Nanobody mutations at the surface of human CPPED1

The target is human CPPED1, a serine/threonine-protein phosphatase. The nanobody's site spans helices and neighboring loops that mix hydrophobic side chains, charged groups and exposed backbone. The structures here are computed rather than measured, so every effect on binding is a prediction.

Target sequence: MSAAEAGGVFHRARGRTLAAFPAEKESEWKGPFYFILGADPQFGLIKAWSTGDCDNGGDEWEQEIRLTEQAVQAINKLNPKPKFFVLCGDLIHAMPGKPWRTEQTEDLKRVLRAVDRAIPLVLVSGNHDIGNTPTAETVEEFCRTWGDDYFSFWVGGVLFLVLNSQFYENPSKCPSLKQAQDQWLDEQLSIARQRHCQHAIVFQHIPLFLESIDEDDDYYFNLSKSTRKKLADKFIHAGVKVVFSGHYHRNAGGTYQNLDMVVSSAIGCQLGRDPHGLRVVVVTAEKIVHRYYSLDELSEKGIEDDLMDLIKKK

Starting nanobody: QVQLQESGGGLVQPGGSLRLSCAASGFNFVDHWMSWVRQAPGEGREWVSSISQKGEYKYYADSVKGRFTIARDNVKNTLYLLMDSLKSDDTAVYYCARLYYQGWKFDSWGQGTQVTVSS

Predicted complex (target, then binder):
């Protein structure tokens, strides 16, 4: 088996599945376990933001390289190893057709190759990866580069769903692709309802909401009220416990009925006071516990004892 | 209301120095990247320098690298630009600006302070 196939390179998701986690080996509860969530490395954004010119690709990303290398090093030191590392969208800054996109992509691939080969990568598409208004061509480019834009996989009896949330923001140039995801999602949610899976968890780049299901539309950082309510109700009916997102470049979230919306801050550019960081997510038979760590904190001190006790079943 | 007030401009000879200040009020200063932008007569606005919330990232236009230093005092809510080795091409009105995540651009500006470099 090649290093890419064994090492969990997430751009290899295909057939709406992830080969790193064969369903026949992962359908039964095998927890507790944990995974690491990062968001928005977004190579190119810090410089583009600094000049107020975020539409032209960003011509410098050395800071994002250093920050993402620091994240990878912190993850590689963790013991026991996390089950996977998920990047929750906006892998690079330059949108399709913008300058420096190829160079940003190659640099991120190089940095991610340093992730411990025993730790599979899960890659979620963001609006910068596929465009604010995706087309069949931009989706195909993403899939060629990183793997499928939506898919599911099982880990230890837990169903994970990765969604292309840009289809819920603006499907106007790819309505048949949105329809295909909708049909697939309904099938996956039906499976979640009918099987006795321990938990169901969603990753998508755009949060349903930032604080409350009833908040005003932001027109960029959240999904519209009608869309987010429809999705949230589908998720709740299927027993989904939590949605993890990025996009906001700040920690945020809230609860709607039994569903938690968790917005994780950025590895890359920060739009508030949060440190550059990662989220540790621990899955037990009963619950999902998570905490945001700065890169320095995680690198120097590792995971705090209360979370480690949950991970290391006695 | 967001208020930004620049000061410290003036007339200076080539090779001279100036220190610009920008007093900020009406928002949580420490939560925002801040920038200096300048406008010479008859020209568009030109980005000069930006600084992150805690000062950990500082960026400069190529035309000013090595000559200008951006700084901030988060206790006094004040942004600074130390300008050394001034050239005639630095003659402009200098504006303090706030970067804002809605629209991903500068959303608030001061009134500006005139810097004139002439022999």
């Amino acid at each position: 088996m090649s290093a890419a196939e064994a090492g969990g390179v997430f751009h290899r998701a295909r057939g709406r599945t992830l080969a790193a986690f064969p369903a026949e080996k992962e359908s039964e509860w095998k927890g507790p376990f944990y995974f690491i969530l990062g968001a928005d490395p977004q190579f190119g954004l810090i410089k583009a933001w600094s000049t107020g010119d975020c539409d032209n690709g960003g011509d410098e990303w050395e800071q994002e390289i250093r920050l993402t290398e620091q994240a990878v090093q912190a993850i590689n030191k963790l013991n026991p190893k996390p089950k996977f590392f998920v990047l929750c969208g906006d892998l690079i800054h330059a949108m399709p057709g913008k300058p420096w996109r190829t160079e940003q992509t190659e640099d991120l691939k190089r940095v991610l190759r340093a992730v411990d080969r025993a730790i599979p990568l899960v890659l979620v598409s963001g609006n910068h990866d596929i465009g604010n208004t995706p087309t069949a061509e931009t989706v195909e480019e993403f899939c060629r580069t990183w793997g499928d834009d939506y898919f599911s996989f099982w880990v230890g009896g837990v169903l994970f769903l990765v969604l292309n949330s840009q289809f819920y923001e603006n499907p106007s140039k790819c309505p048949s692709l949105k329809q295909a995801q909708d049909q697939w999602l309904d099938e996956q949610l039906s499976i979640a309802r009918q099987r006795h899976c321990q938990h169901a968890i969603v990753f998508q780049h755009i949060p349903l909401f930032l604080e409350s299901i009833d908040e005003d539309d932001d027109y960029y950082f959240n999904l519209s009220k009608s869309t987010r309510k429809k999705l949230a109700d589908k998720f709740i009916h299927a027993g989904v416990k939590v949605v993890f997102s990025g996009h906001y470049h700040r920690n945020a979230g809230g609860t709607y009925q039994n569903l938690d919306m968790v917005v994780s801050s950025a590895i890359g550019c920060q739009l508030g006071r949060d440190p550059h960081g990662l989220r540790v997510v621990v899955v037990t038979a009963e619950k999902i516990v998570h905490r945001y760590y700065s890169l320095d904190e995680l690198s120097e001190k590792g995971i705090e004892d209360d979370l480690m006790d949950l991970i290391k079943k006695k | 209301q967001v208020q930004l007030q620049e000061s410290g401009g003036g007339l200076v000879q080539p090779g001279g120095s100036l220190r610009l200040s920008c007093a900020a009020s009406g928002f949580n200063f420490v939560d925002h990247w801040m920038s200096w932008v300048r406008q010479a007569p008859g020209e568009g606005r030109e980005w000069v320098s930006s600084i992150s919330q805690k000062g950990e990232y500082k960026y400069y236009a190529d035309s000013v690298k090595g000559r200008f230093t951006i700084a901030r005092d988060n206790v006094k809510n004040t942004l600074y630009l130390l300008m050394d080795s001034l050239k005639s091409d630095d003659t402009a009105v200098y504006y303090c600006a706030r970067l804002y995540y809605q629209g991903w651009k500068f959303d608030s500006w001061g009134q500006g302070t005139q810097v004139t470099v002439s022999s």

Numbering runs sequentially along each chain and follows no antibody scheme. Each step modifies the incumbent, the best design so far.

1. Y101→V alters a CDR3 tyrosine that rests against target F221 and R250. The variant is a poorer predicted binder than the start, which remains the incumbent. Valine touches target W49, F221 and L271 but not R250, and binder D31, Y59 and W104 each lose some packing. The longer aromatic side chain probably spans this patch better.

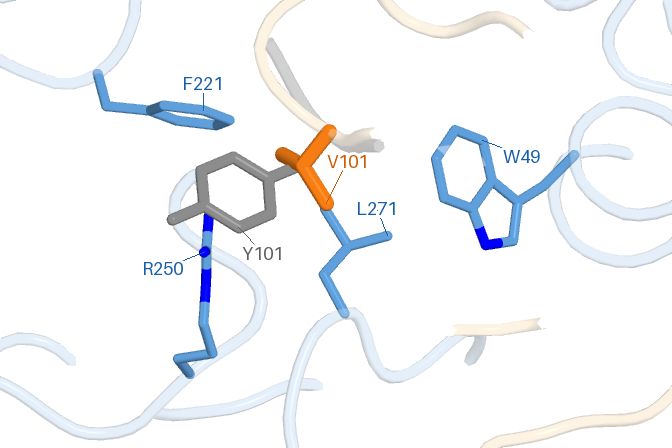
Y101→V, with the old side chain in gray, the new one in orange, and target W49, F221, R250 and L271 in blue. The close-ups each come from a single predicted structure, whose polar contacts are dashed; some don't hold up in repeat predictions, and the text doesn't count them.

2. N28→E replaces a CDR1 asparagine that has no lasting contact with the target. It outperforms the incumbent in silico and is carried forward. Glutamate forms a salt bridge with target R273, and binder Y101 gains a hydrogen bond to target R250. Added length and negative charge likely let this position engage the arginine.

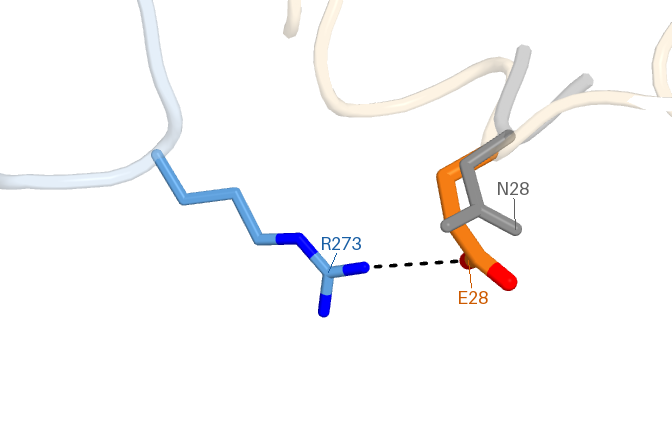
N28→E with target R273.

3. K105→W changes a CDR3 lysine that only grazes target W49. The result is a far poorer predicted binder and is dropped. Tryptophan merely brushes target G52. Binder Y101 trades target R250 for W49 and Y220, while binder L99 loses target S50. The bulky ring may disturb its neighbors while adding little itself.

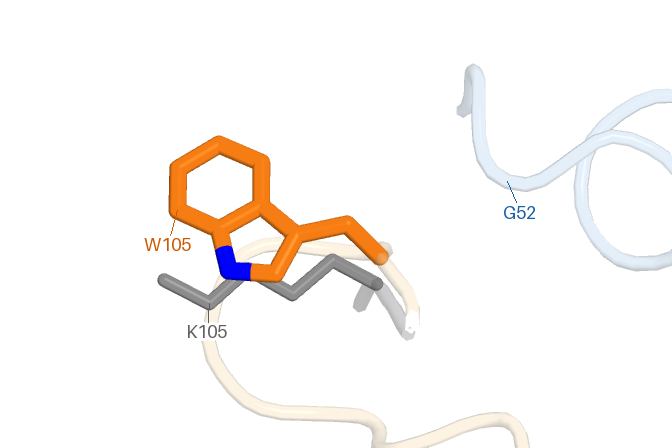
K105→W with target G52.

4. K105→T replaces the same lysine, with its glancing contact on target W49. This variant is a better predicted binder and becomes the incumbent. Threonine sits against target G52 and hydrogen-bonds to its backbone. Glycine leaves the main chain accessible, and a short polar residue seems to fit there better than either lysine or tryptophan.

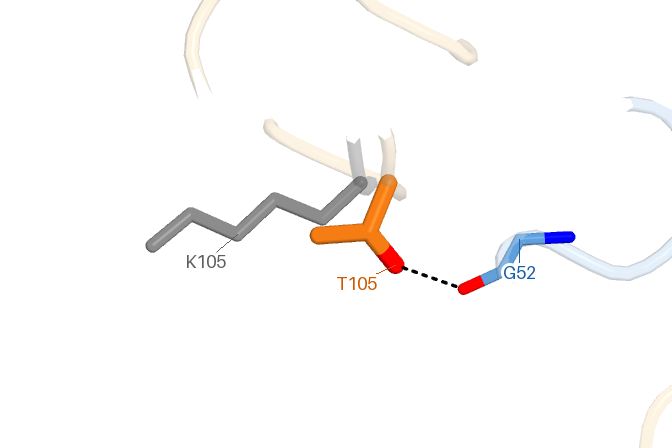
K105→T with target G52.

5. D31→S exchanges a CDR1 aspartate that forms a salt bridge with target R273. In silico it underperforms by a wide margin, so aspartate stays. The nanobody can no longer be placed reliably, leaving serine's contacts unknown. Loss of the charge pair is a plausible cause, even with binder E28 still present.

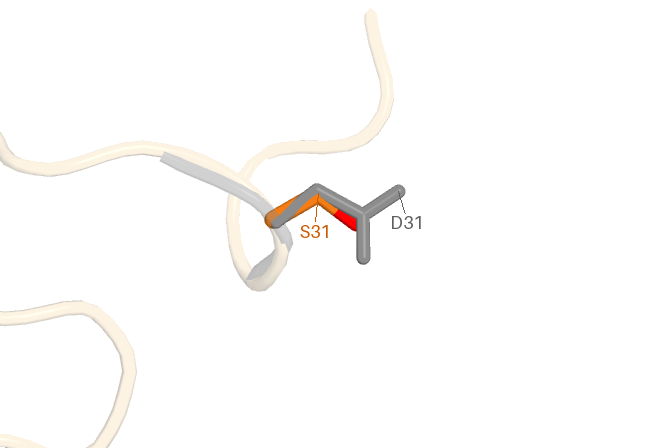
D31→S, with the previous binder superimposed on the new pose.

6. L99→V shortens a CDR3 leucine that lies against target W49 and S50. A much poorer predicted binder results, and leucine is kept. Valine retains only target W49. Binder W47 loses its packing on target S50, binder Y101 its packing on target R250, and binder Q102 its hydrogen bond to target D218. Despite some new contacts elsewhere, leucine's reach appears to matter for seating the surrounding residues.

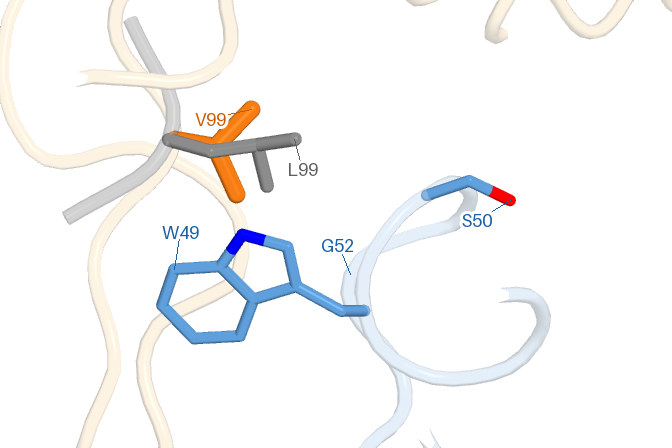
L99→V with target W49, S50 and G52.

7. Q53→K alters a CDR2 glutamine that hydrogen-bonds to the backbone of target Q270 and G272 and rests on the latter. The variant underperforms in silico and is set aside. Lysine bonds instead to the backbone of target L271 and G272. Binder K65 gains a salt bridge with target E60, but binder W33 loses target I46 and binder T105 loses its backbone bond. These scattered changes suggest a less favorable shift of the whole nanobody.

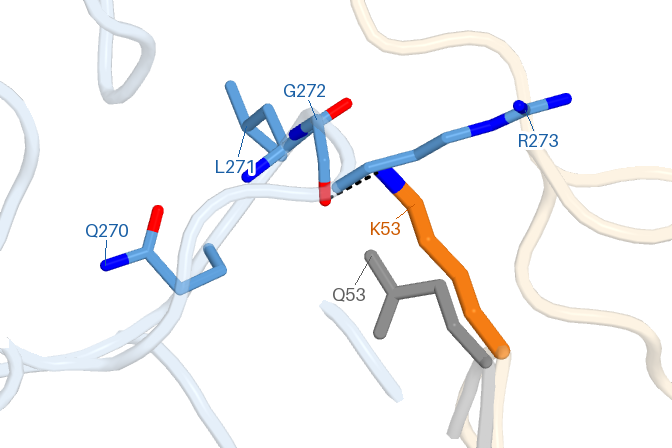
Q53→K with target Q270, L271, G272 and R273.

8. S50→E changes the binder's CDR2 serine, which touches the target's own S50 and hydrogen-bonds to its backbone. Predicted binding is far poorer, and the incumbent stands. No dependable arrangement of the complex emerges. A larger, charged side chain probably cannot fit where the small hydroxyl sits.

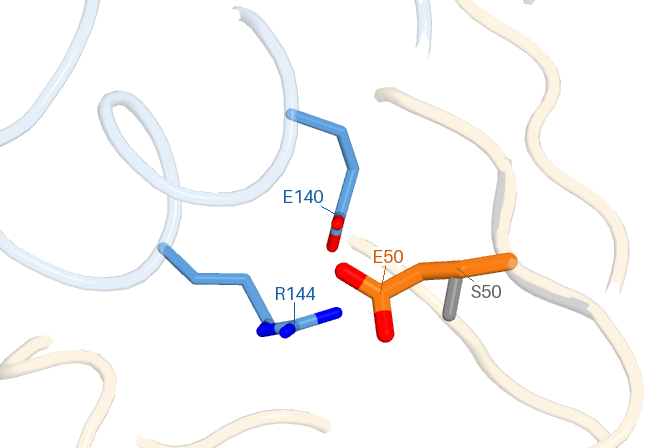
S50→E with target E140 and R144, the previous binder overlaid on the new pose.

9. W33→I/K54→D changes a CDR1 tryptophan covering target I46, W49 and S50, and a CDR2 lysine that skims target R273. The pair underperforms severely in silico, and neither mutation is kept. The modeled placement is too uncertain to assign contacts. Losing the broad ring could explain this, but its effect cannot be separated from the charge reversal.

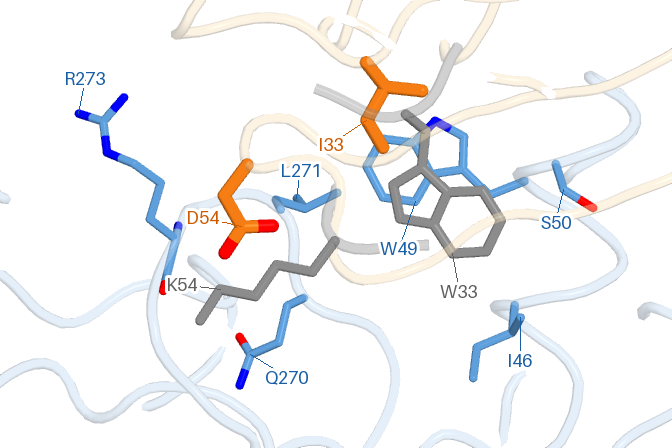
W33→I/K54→D with target I46, W49, S50, Q270, L271 and R273.

10. V30→D/Q102→R replaces a CDR1 valine in faint contact with target R273 and a CDR3 glutamine that hydrogen-bonds to target D218. Together they give a better predicted binder, the new incumbent. Aspartate forms a salt bridge with target R273, and arginine with target D218. Binder D31 now pairs with target R250 and bonds to the backbone of target R273. Matching charges likely help, though neither mutation can be credited alone.

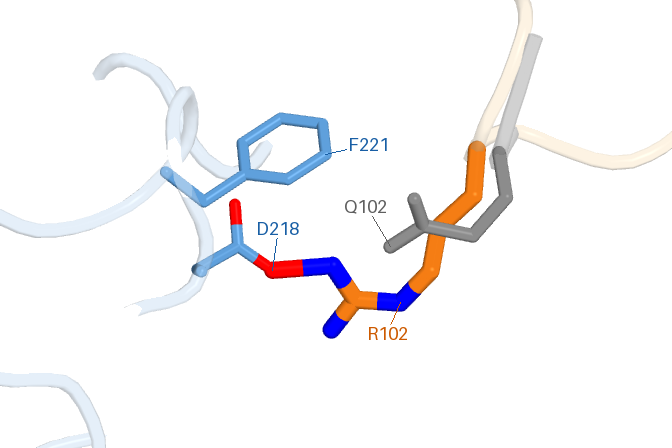
Q102→R with target D218 and F221.

11. F106→H swaps a CDR3 phenylalanine that leans on target T51 and G52. Predicted binding is essentially unchanged, and the incumbent keeps phenylalanine. Histidine only grazes target T51, and binder T105 loses its backbone bond. Gains elsewhere may compensate, including a hydrogen bond from binder Y101 to target Y248 and contact between binder R102 and target F221.

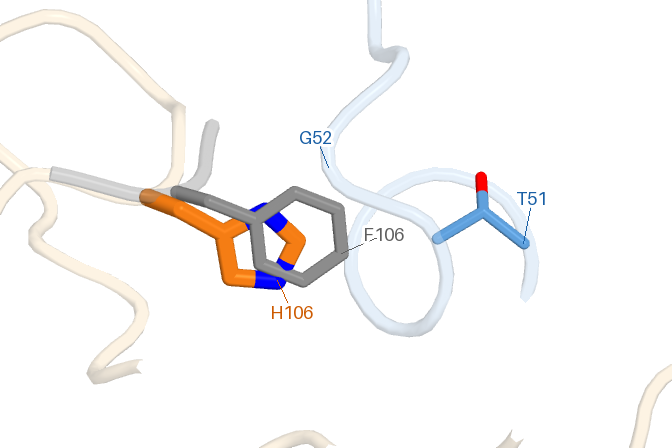
F106→H with target T51 and G52.

12. Y57→N/Y101→R replaces two tyrosines. In CDR2, Y57 lies against target Q63 and H276 and hydrogen-bonds to target R66 and H276, while binder Y101 contacts target F221, R250 and L271. The variant is a far poorer predicted binder and is discarded. It has no trustworthy pose. Lost aromatic surface may be responsible, as may a positive charge near target R250, but the two mutations are confounded.

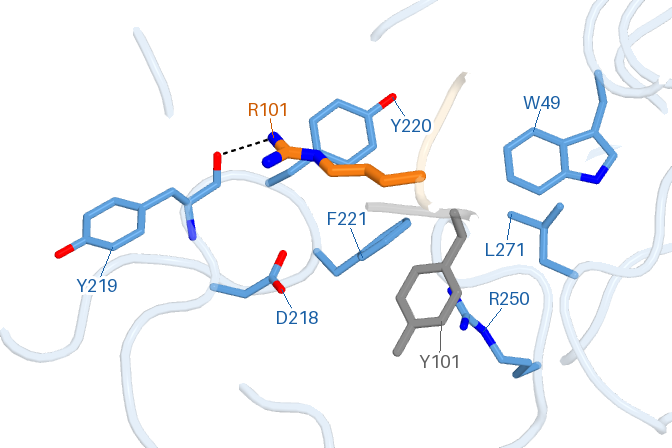
Y101→R with target W49, D218, Y219, Y220, F221, R250 and L271.

13. D30→V/Y57→P changes the aspartate paired with target R273 and the tyrosine that engages target Q63, R66 and H276. This combination greatly underperforms the incumbent in silico and is not retained. Valine hardly reaches target R273, and proline keeps only target Q63. Binder E28 and D31 also lose their salt bridges to target R273 and R250, respectively. Both the weakened charge network and the missing tyrosine could contribute.

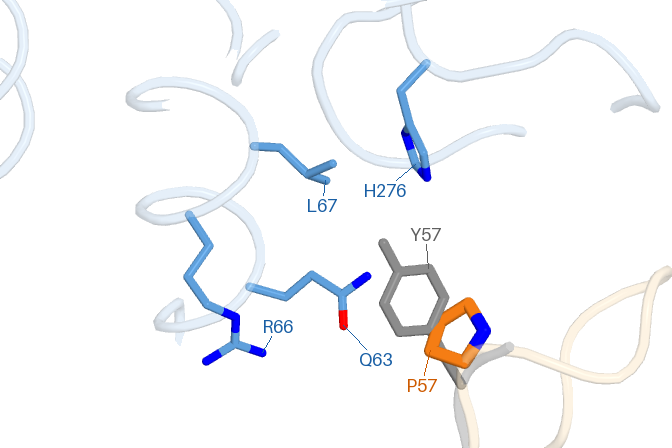
Y57→P with target Q63, R66, L67 and H276.

14. Y100→V/F106→N alters a CDR3 tyrosine that brushes target W49 and the phenylalanine on target T51 and G52. The outcome is a poorer predicted binder, so the incumbent holds. Valine still brushes target W49, while asparagine makes no persistent contact. Binder D31 loses its bonds to target R250 and the R273 backbone. Since histidine is tolerated at 106, a ring may be useful there, but the cost could equally come from position 100.

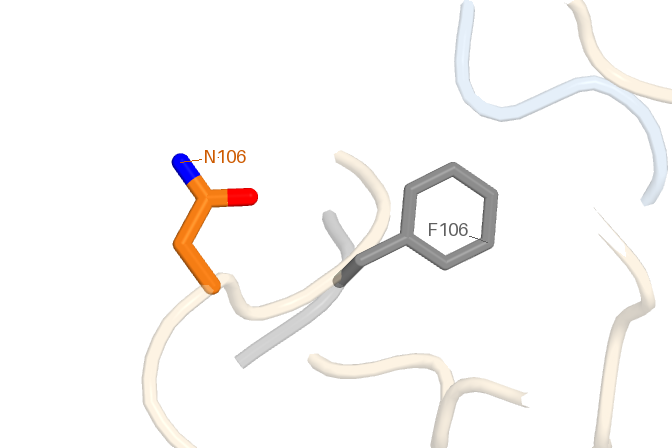
F106→N, with the previous binder superimposed on the new pose.

The best design overall comes from step 10 and carries N28→E/V30→D/Q102→R/K105→T. It is a far better predicted binder than the start, with a confidently modeled interface.

Final nanobody: QVQLQESGGGLVQPGGSLRLSCAASGFEFDDHWMSWVRQAPGEGREWVSSISQKGEYKYYADSVKGRFTIARDNVKNTLYLLMDSLKSDDTAVYYCARLYYRGWTFDSWGQGTQVTVSS

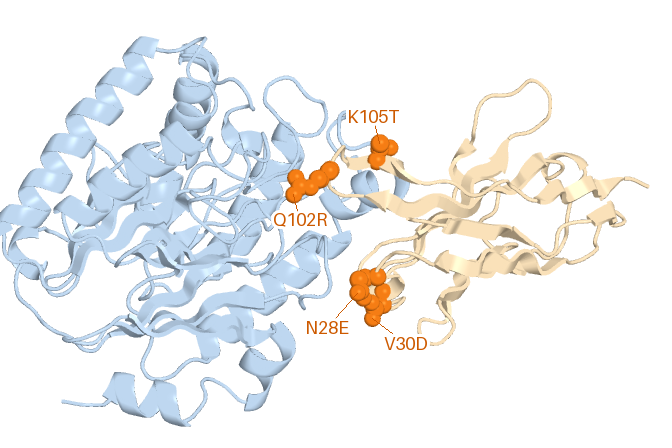
The final complex, with the target in pale blue, the binder in pale orange and side chains that differ from the start as orange spheres.

The predictions favor acidic residues at binder positions 28, 30 and 31, facing target R273 and R250, and arginine at 102, facing target D218, although the gains at 30 and 102 are seen only together. Neutral polar side chains suit the exposed target backbone: serine at binder position 50, glutamine at 53 and threonine at 105.

The favored packing comes from large side chains. Binder W33, Y59 and L99 cover the helix around target S50, binder Y57 meets target H276, and binder Y101 and W104 meet target F221 and L271. For Y59 and W104, which are never mutated, the evidence is their contacts alone. The predictions argue against shortening binder residues 99 or 101, removing the charge at 31, or placing glutamate at 50, lysine at 53 or tryptophan at 105.